# Reviewing a minibinder against a CoA-binding domain

The site on this CoA-binding domain-containing protein from Bacteroidota poses a problem of mixed chemistry. Aromatic and aliphatic side chains sit beside loops that present charged groups and polar backbone. A binder has to cover the greasy surface while compensating any polar groups it cuts off from water.

Target sequence: MNWTTLVIGASPNPARYSYLAVMQLQKHGYPVIALGQHEGTIGNIRIQTSWPEHIAVHTVSLYLHPRHQHLYRDKLLQLHPVRVIFNPGTENPELEAVLQQAGISVIEACTLVLLSTHQFETAGLNNK

The starting design is a helical minibinder of 86 residues: MSREEREKEELLRMARRVVEEMLREAAEEGFDEDDPEREMLIAESAYIIKYAGEGYEYVKEVVAALPGVSEELKERFLELFRRALQ

Predicted structure:
Amino acid sequence: MNWTTLVIGASPNPARYSYLAVMQLQKHGYPVIALGQHEGTIGNIRIQTSWPEHIAVHTVSLYLHPRHQHLYRDKLLQLHPVRVIFNPGTENPELEAVLQQAGISVIEACTLVLLSTHQFETAGLNNK
Amino acid sequence: MSREEREKEELLRMARRVVEEMLREAAEEGFDEDDPEREMLIAESAYIIKYAGEGYEYVKEVVAALPGVSEELKERFLELFRRALQ
Repeated sequence: MNWTTLVIGASPNPARYSYLAVMQLQKHGYPVIALGQHEGTIGNIRIQTSWPEHIAVHTVSLYLHPRHQHLYRDKLLQLHPVRVIFNPGTENPELEAVLQQAGISVIEACTLVLLSTHQFETAGLNNK
Repeated sequence: MSREEREKEELLRMARRVVEEMLREAAEEGFDEDDPEREMLIAESAYIIKYAGEGYEYVKEVVAALPGVSEELKERFLELFRRALQ
């Protein structure tokens, strides 16, 4: 199973939960792509500013305030991940509905909690 | 004000304190303490504190992994979690 996870809103600031999410995803053995506004690093992961092209992504973990999410609507639809996680404070009913109508699983959850409780491989995913 | 509303307000108050401590610690490393994403940090901190009541041991794992936080601050964070659960 390819669990490649795209973290949108990645930051080199350790006070940001996106920083911790990148570290924890990697610690759990999941491939991580970190997308942010500014180039930098999180551990050994580079933060890129360009949208990942020609890469299959299983999960998107959003750390973007809803006021910034419109920039990614068409890109998320074209990427067509299996799942998009709206972390606390990022909830966006309109975008969530658009993604759900496209057949993408949408959940409102904390990626860090899913990882620490061993729910990352099941939350919002149909096992049948 | 209902009991549920009082509990939610206390949760948010605790989350703001945690975020202030996280931002102050990061500022010692050169990051701006006036972080434009403060509200999202508070929302996620409140979520984590709320779910501590469902499993204190898993919250210890999340706190232990917090980057840029001293062991003393991690212990205070866990104490705040414990008090929130009462």

All structures and binding changes described here are computed predictions, not experimental observations. Each variant adds a mutation to the best design so far, which is initially the starting design.

## 1. Ala43 to Leu

Binder Ala43, in helix 2, rests on Pro88 in a target loop. With Leu here, the interface is predicted to bind about as well as before.

Leu43 only grazes target Pro88 and Gly89, suggesting that its extra carbons bury little. Binder Ala26 gains target Pro14, while binder Met40 and Leu66 lose target Tyr63 and Leu20, respectively. Ala43 stays.

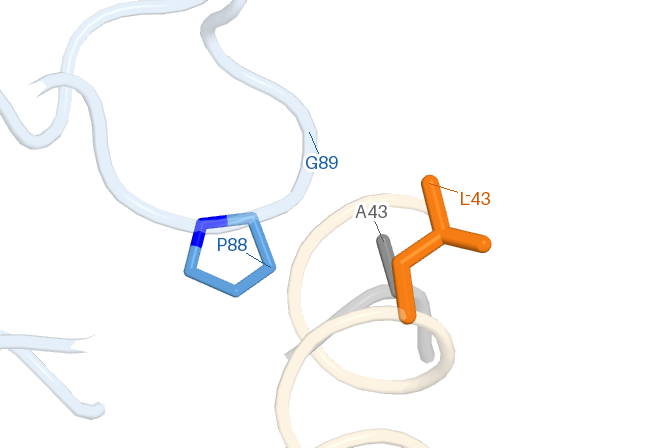
Ala43 to Leu beside target Pro88 and Gly89, with the old side chain gray, the new one orange and target residues blue. Only one of the repeated predictions is pictured each time, with dashes for its possible hydrogen bonds; the description keeps to bonds found in a majority of the models.

## 2. Ala43 to Gln

The same alanine over target Pro88 becomes a longer, polar glutamine. This form of the binder is expected to grip the target about as tightly.

Gln43 lies against target Gly89 instead, and binder Tyr51 picks up target Val113. The position seems to tolerate larger residues without rewarding them, and the mutation is not kept.

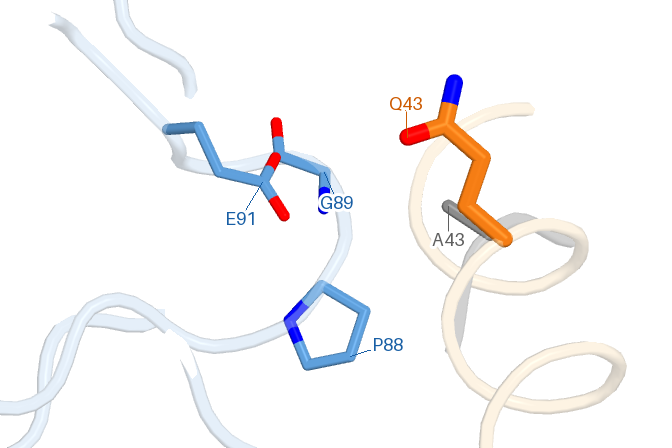
Ala43 to Gln, with target Pro88, Gly89 and Glu91.

## 3. Glu44 to Ile

Binder Glu44, in helix 2, sits among target Tyr17, Pro88 and Cys110. Set against the best design so far, the Ile variant has far inferior predicted binding.

No reliable bound arrangement emerges, so its contacts are unknown. A branched, nonpolar side chain may fit poorly near the polar groups of target Tyr63 and Asn87. The mutation is dropped.

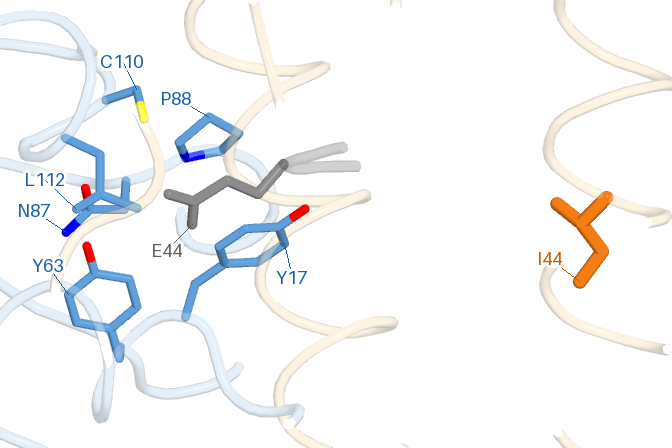
Glu44 to Ile laid onto the earlier design's pose, with target Tyr17, Tyr63, Asn87, Pro88 and Cys110.

## 4. Asp35 to Glu

Asp35, in a binder loop, forms a salt bridge with target Arg16. With Glu, which is one methylene longer, interaction with the target is predicted to be disfavoured.

Glu35 finds no lasting partner, although binder Tyr51 gains target Val113. Since the charge is unchanged, the bridge probably depends on side-chain length and geometry. Asp35 stays.

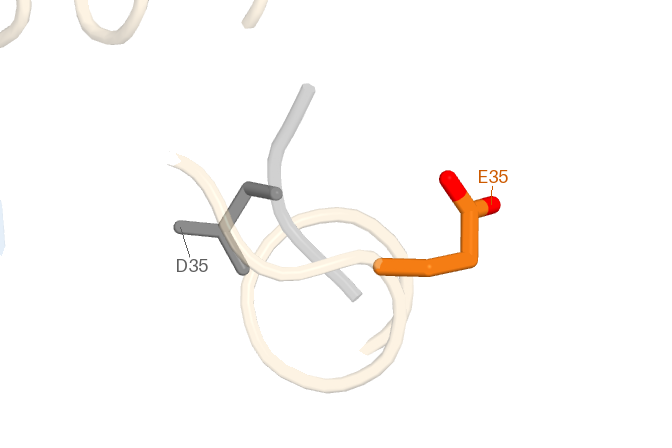
Asp35 to Glu, with the old binder laid onto the new pose and no target residue close enough to draw.

## 5. Glu61 to Ser

Binder Glu61, in helix 3, only brushes target Ser116. For the smaller, uncharged Ser variant, modelled binding is essentially no different.

Ser61 makes the same marginal contact, which suggests that neither length nor charge matters much here. The mutation is not carried forward.

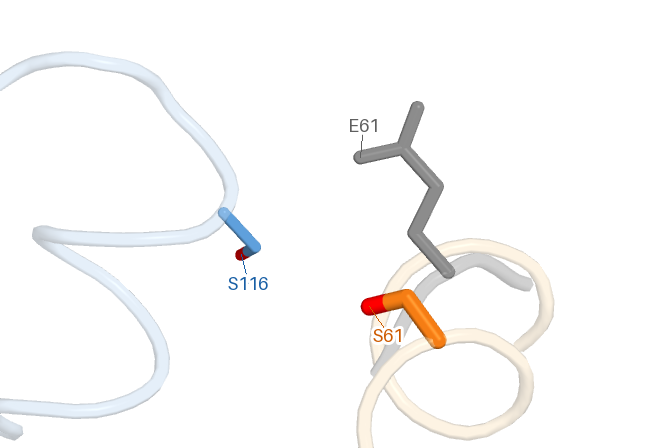
Glu61 to Ser, with target Ser116.

## 6. Glu44 to Tyr

An aromatic ring replaces the binder glutamate that touches target Tyr17, Pro88 and Cys110. The Tyr form is predicted to grip the target far less tightly.

As with Ile, the binder cannot be placed with confidence. Tyrosine offers a hydroxyl, but its ring is probably too bulky for this partly polar spot. The starting design stands.

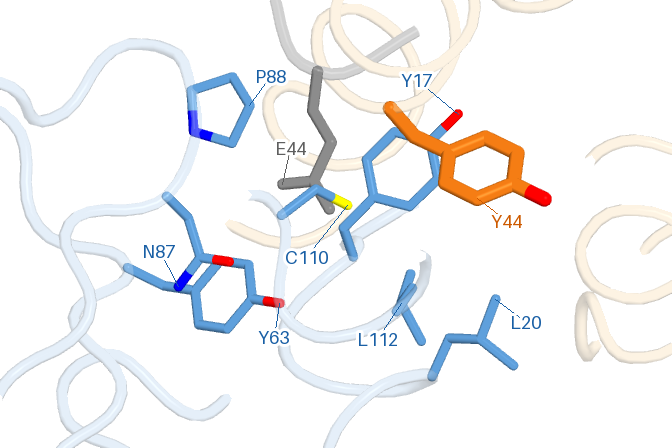
Glu44 to Tyr laid onto the earlier design's pose, with target Tyr17, Tyr63, Asn87, Pro88 and Cys110.

## 7. Met40 to Gly

Binder Met40, in helix 2, stretches across target Tyr63, Leu64, His65, Gly89 and Thr90. Compared with the best design so far, the Gly variant is computed to bind worse.

Its placement on the target is uncertain. Glycine removes a flexible hydrophobic side chain that spans neighbouring target loops, and it also tends to loosen helices, so either effect could be responsible. Met40 stays.

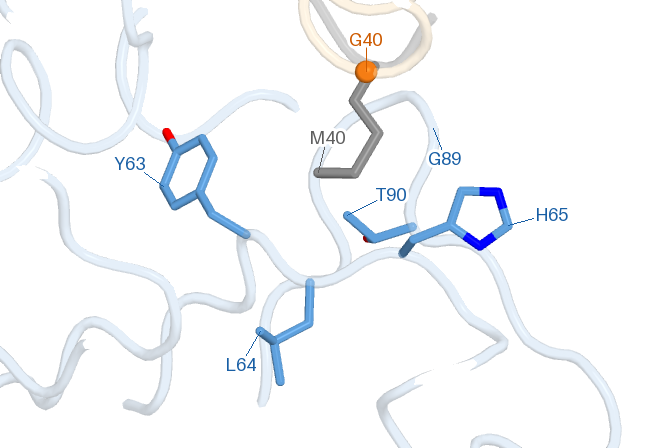
Met40 to Gly, with target Tyr63, Leu64, His65, Gly89 and Thr90.

## 8. Tyr47 to Trp

Binder Tyr47, in helix 2, covers a largely nonpolar patch formed by target Pro88, Cys110 and Val113. With Trp, the interaction is expected to be disfavoured.

Trp47 keeps those neighbours and adds target Ala109, while binder Pro67 loses target Tyr19. These contacts do not clearly explain the decline; the larger ring may sit less comfortably, or the hydroxyl may be missed. Tyr47 stays.

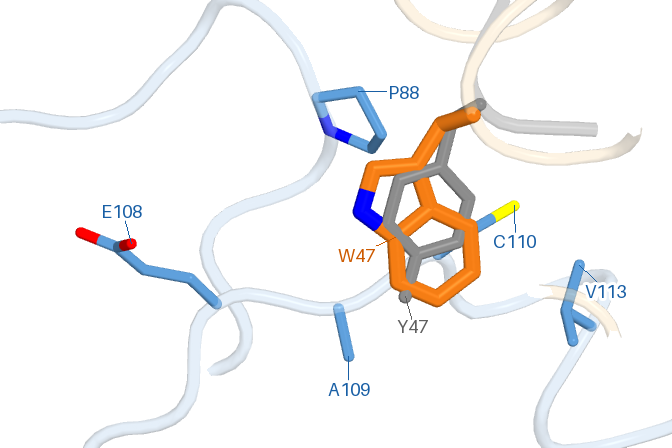
Tyr47 to Trp, with target Pro88, Glu108, Ala109, Cys110 and Val113.

## 9. Glu29 to Val

Binder Glu29, in helix 1, makes glancing contact with target Pro14. The Val variant is predicted to bind much the same.

Val29 has no consistent target contact, so the position looks peripheral. Binder Pro67 again loses target Tyr19, suggesting that this loss alone costs little. The mutation is set aside.

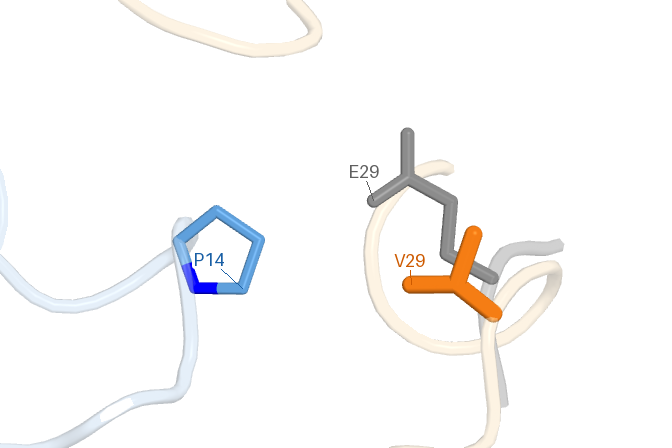
Glu29 to Val, with target Pro14.

## 10. Tyr58 to Phe

Binder Tyr58, in helix 3, leans on target Thr117. The Phe form, lacking the hydroxyl, is modelled to hold the target about as tightly.

The ring now meets target Val113 and Ser116, and binder Pro67 loses target Tyr19. This looks like an even exchange of contacts along the target helix. Tyr58 stays.

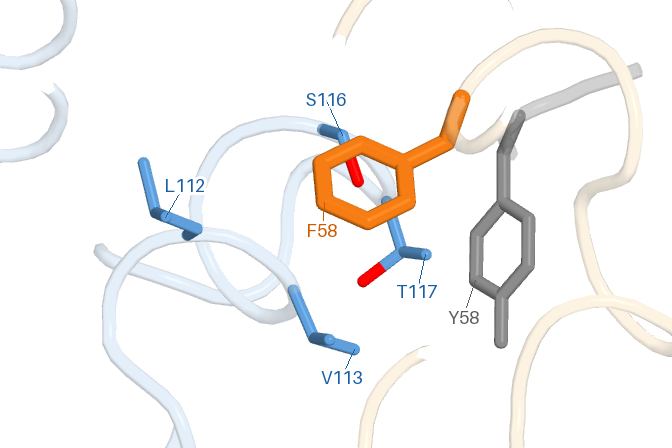
Tyr58 to Phe, with target Leu112, Val113, Ser116 and Thr117.

## 11. Glu44 to Asn

Binder Glu44, against target Tyr17, Pro88 and Cys110, becomes a shorter, neutral amide. Set against the best design so far, this variant has superior predicted binding.

Asn44 retains target Tyr17 and Pro88 but gives up Cys110, so added contact is not the explanation. A compact amide may avoid the cost of burying a charge while supplying the polarity that Ile lacks, without the bulk of Tyr. This variant becomes the best design so far.

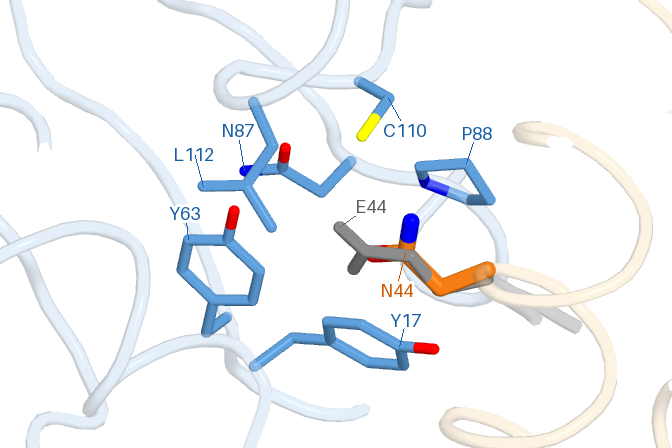
Glu44 to Asn, with target Tyr17, Tyr63, Asn87, Pro88 and Cys110.

## 12. Tyr58 to Trp

In the Asn44 design, binder Tyr58 touches target Ser116, Thr117 and His118. With Trp, the predicted interaction is largely unaffected.

Trp58 contacts target Val113, Ser116 and Thr117, while binder Val62 loses target Leu112. Together with the Phe result, this suggests that aromatic rings are interchangeable here. Tyr58 is retained.

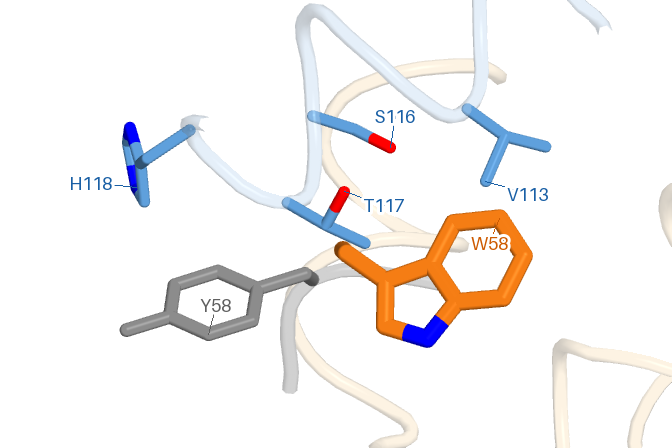
Tyr58 to Trp, with target Val113, Ser116, Thr117 and His118.

## 13. Leu41 to Glu

Binder Leu41, in helix 2, lies against target Arg16 and Tyr17. With a negatively charged Glu in its place, the interface is predicted to bind far better.

Glu41 keeps both neighbours and adds a hydrogen bond to the backbone of target Tyr17. A carboxylate can accept a bond from a backbone NH, as leucine's side chain cannot, and the positive charge of target Arg16 probably helps.

The binder also shifts on the target. In helix 1, its Glu7 gains target Ser116 and its Leu11 gains target Leu112 and Val113. Binder Met22 leaves target Ala15 and Tyr17, and binder Phe31 leaves target Pro12. The gain may reflect both the new bond and the new seating. The best design so far now carries Glu41 and Asn44.

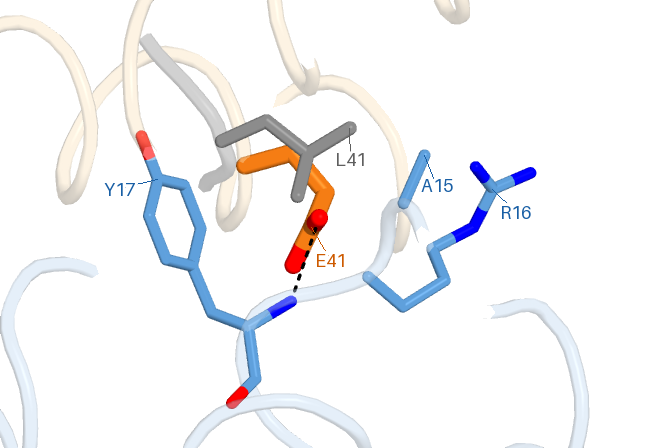
Leu41 to Glu, with target Ala15, Arg16 and Tyr17.

## 14. Phe81 to Leu

Binder Phe81, in helix 4, has no persistent contact with the target. The Leu form is expected to grip far less tightly than the best design so far.

Leu81 does not engage the target either, so its contacts offer no explanation. The phenyl ring may support the binder's own core and keep the binding helices aligned. Phe81 stays.

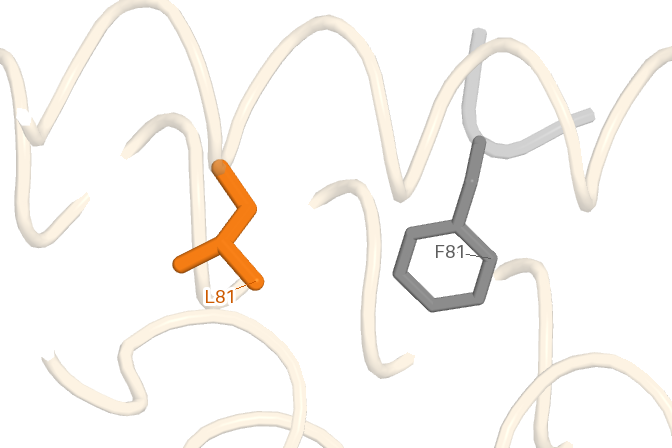
Phe81 to Leu, with the old binder laid onto the new pose and no target residue close enough to draw.

## 15. Glu7 to Pro

Binder Glu7, early in helix 1, rests against target Ser116. The Pro variant's computed binding is practically indistinguishable from that of the best design so far.

Pro7 keeps that contact. Binder Glu10 gains hydrogen bonds to target Gln24 and Ser116 and a salt bridge with target Lys27. Such bonds may be worth little in competition with water, or may be offset by proline's strain on the helix. Glu7 stays.

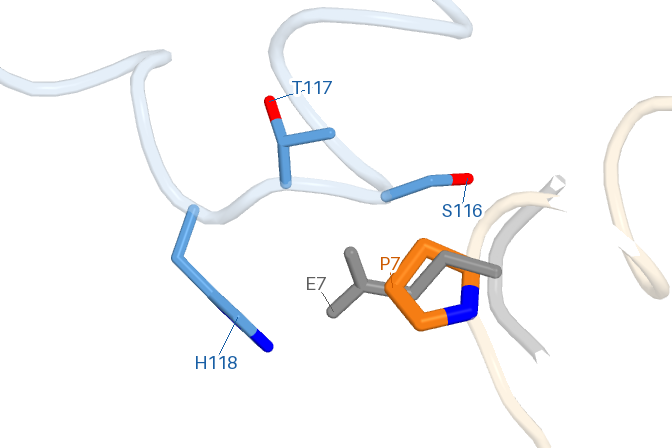
Glu7 to Pro, with target Ser116, Thr117 and His118.

## 16. Glu7 to Leu

The same glutamate beside target Ser116 becomes a hydrophobic, helix-friendly leucine. Interaction with the target is predicted to be essentially unaffected.

Leu7 still touches target Ser116, while binder Met40 trades target Gly89 for Thr90. With Glu, Pro and Leu faring alike, this position appears undemanding. The mutation is not kept.

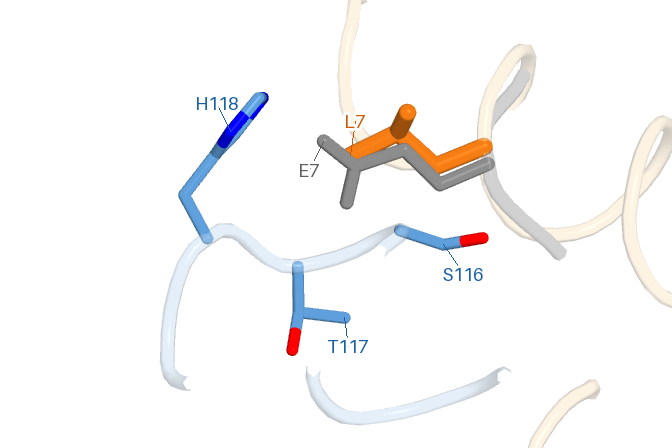
Glu7 to Leu, with target Ser116, Thr117 and His118.

## What this target wants from a binder

The best design overall combines Glu44 to Asn with Leu41 to Glu. It is predicted to bind far better than the starting design, with a confidently modelled interface.

Final sequence: MSREEREKEELLRMARRVVEEMLREAAEEGFDEDDPEREMEIANSAYIIKYAGEGYEYVKEVVAALPGVSEELKERFLELFRRALQ

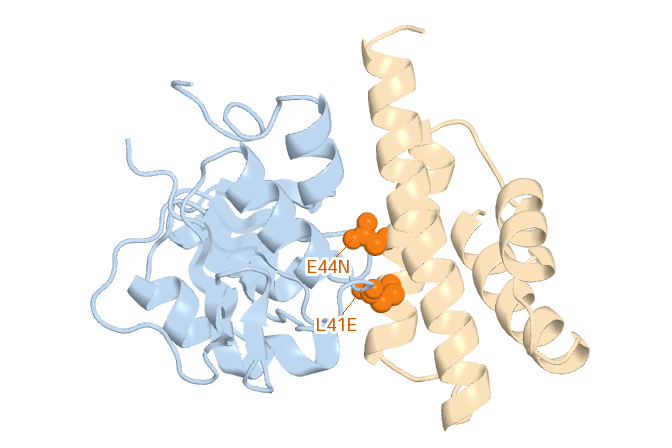
The whole final complex, with the target pale blue, the binder pale orange and the mutated side chains, Glu41 and Asn44, as orange spheres.

The predictions favour an interface centred on binder helix 2. Position 41 does best with an acidic side chain that reaches the backbone of target Tyr17 beside Arg16, a result obtained with Asn44 already present. Position 44 prefers that small, neutral amide to Glu, Ile or Tyr. Binder Met40 supplies a long hydrophobic chain across the target loops bearing Tyr63 and Gly89, and binder Tyr47 suits target Pro88, Cys110 and Val113 better than Trp does.

Other contacts in the final model are untested by mutation. Binder Ser45 and Ile48 engage target Tyr17, and binder Leu11 and Met14 cover the hydrophobic surface around target Leu112. Target Arg16 forms its salt bridge with binder Glu25, so the preference for Asp at binder position 35 may apply only to the starting pose.

The predictions argue against Gly at binder position 40, bulky or nonpolar residues at 44, and shrinking Phe81 to Leu, even though it lies outside the interface. The substitutions tried at 7, 29, 43, 58 and 61 change little. The favoured approach keeps the hydrophobic contacts of helix 2 and matches the polar groups around target Tyr17 with side chains of suitable size and charge.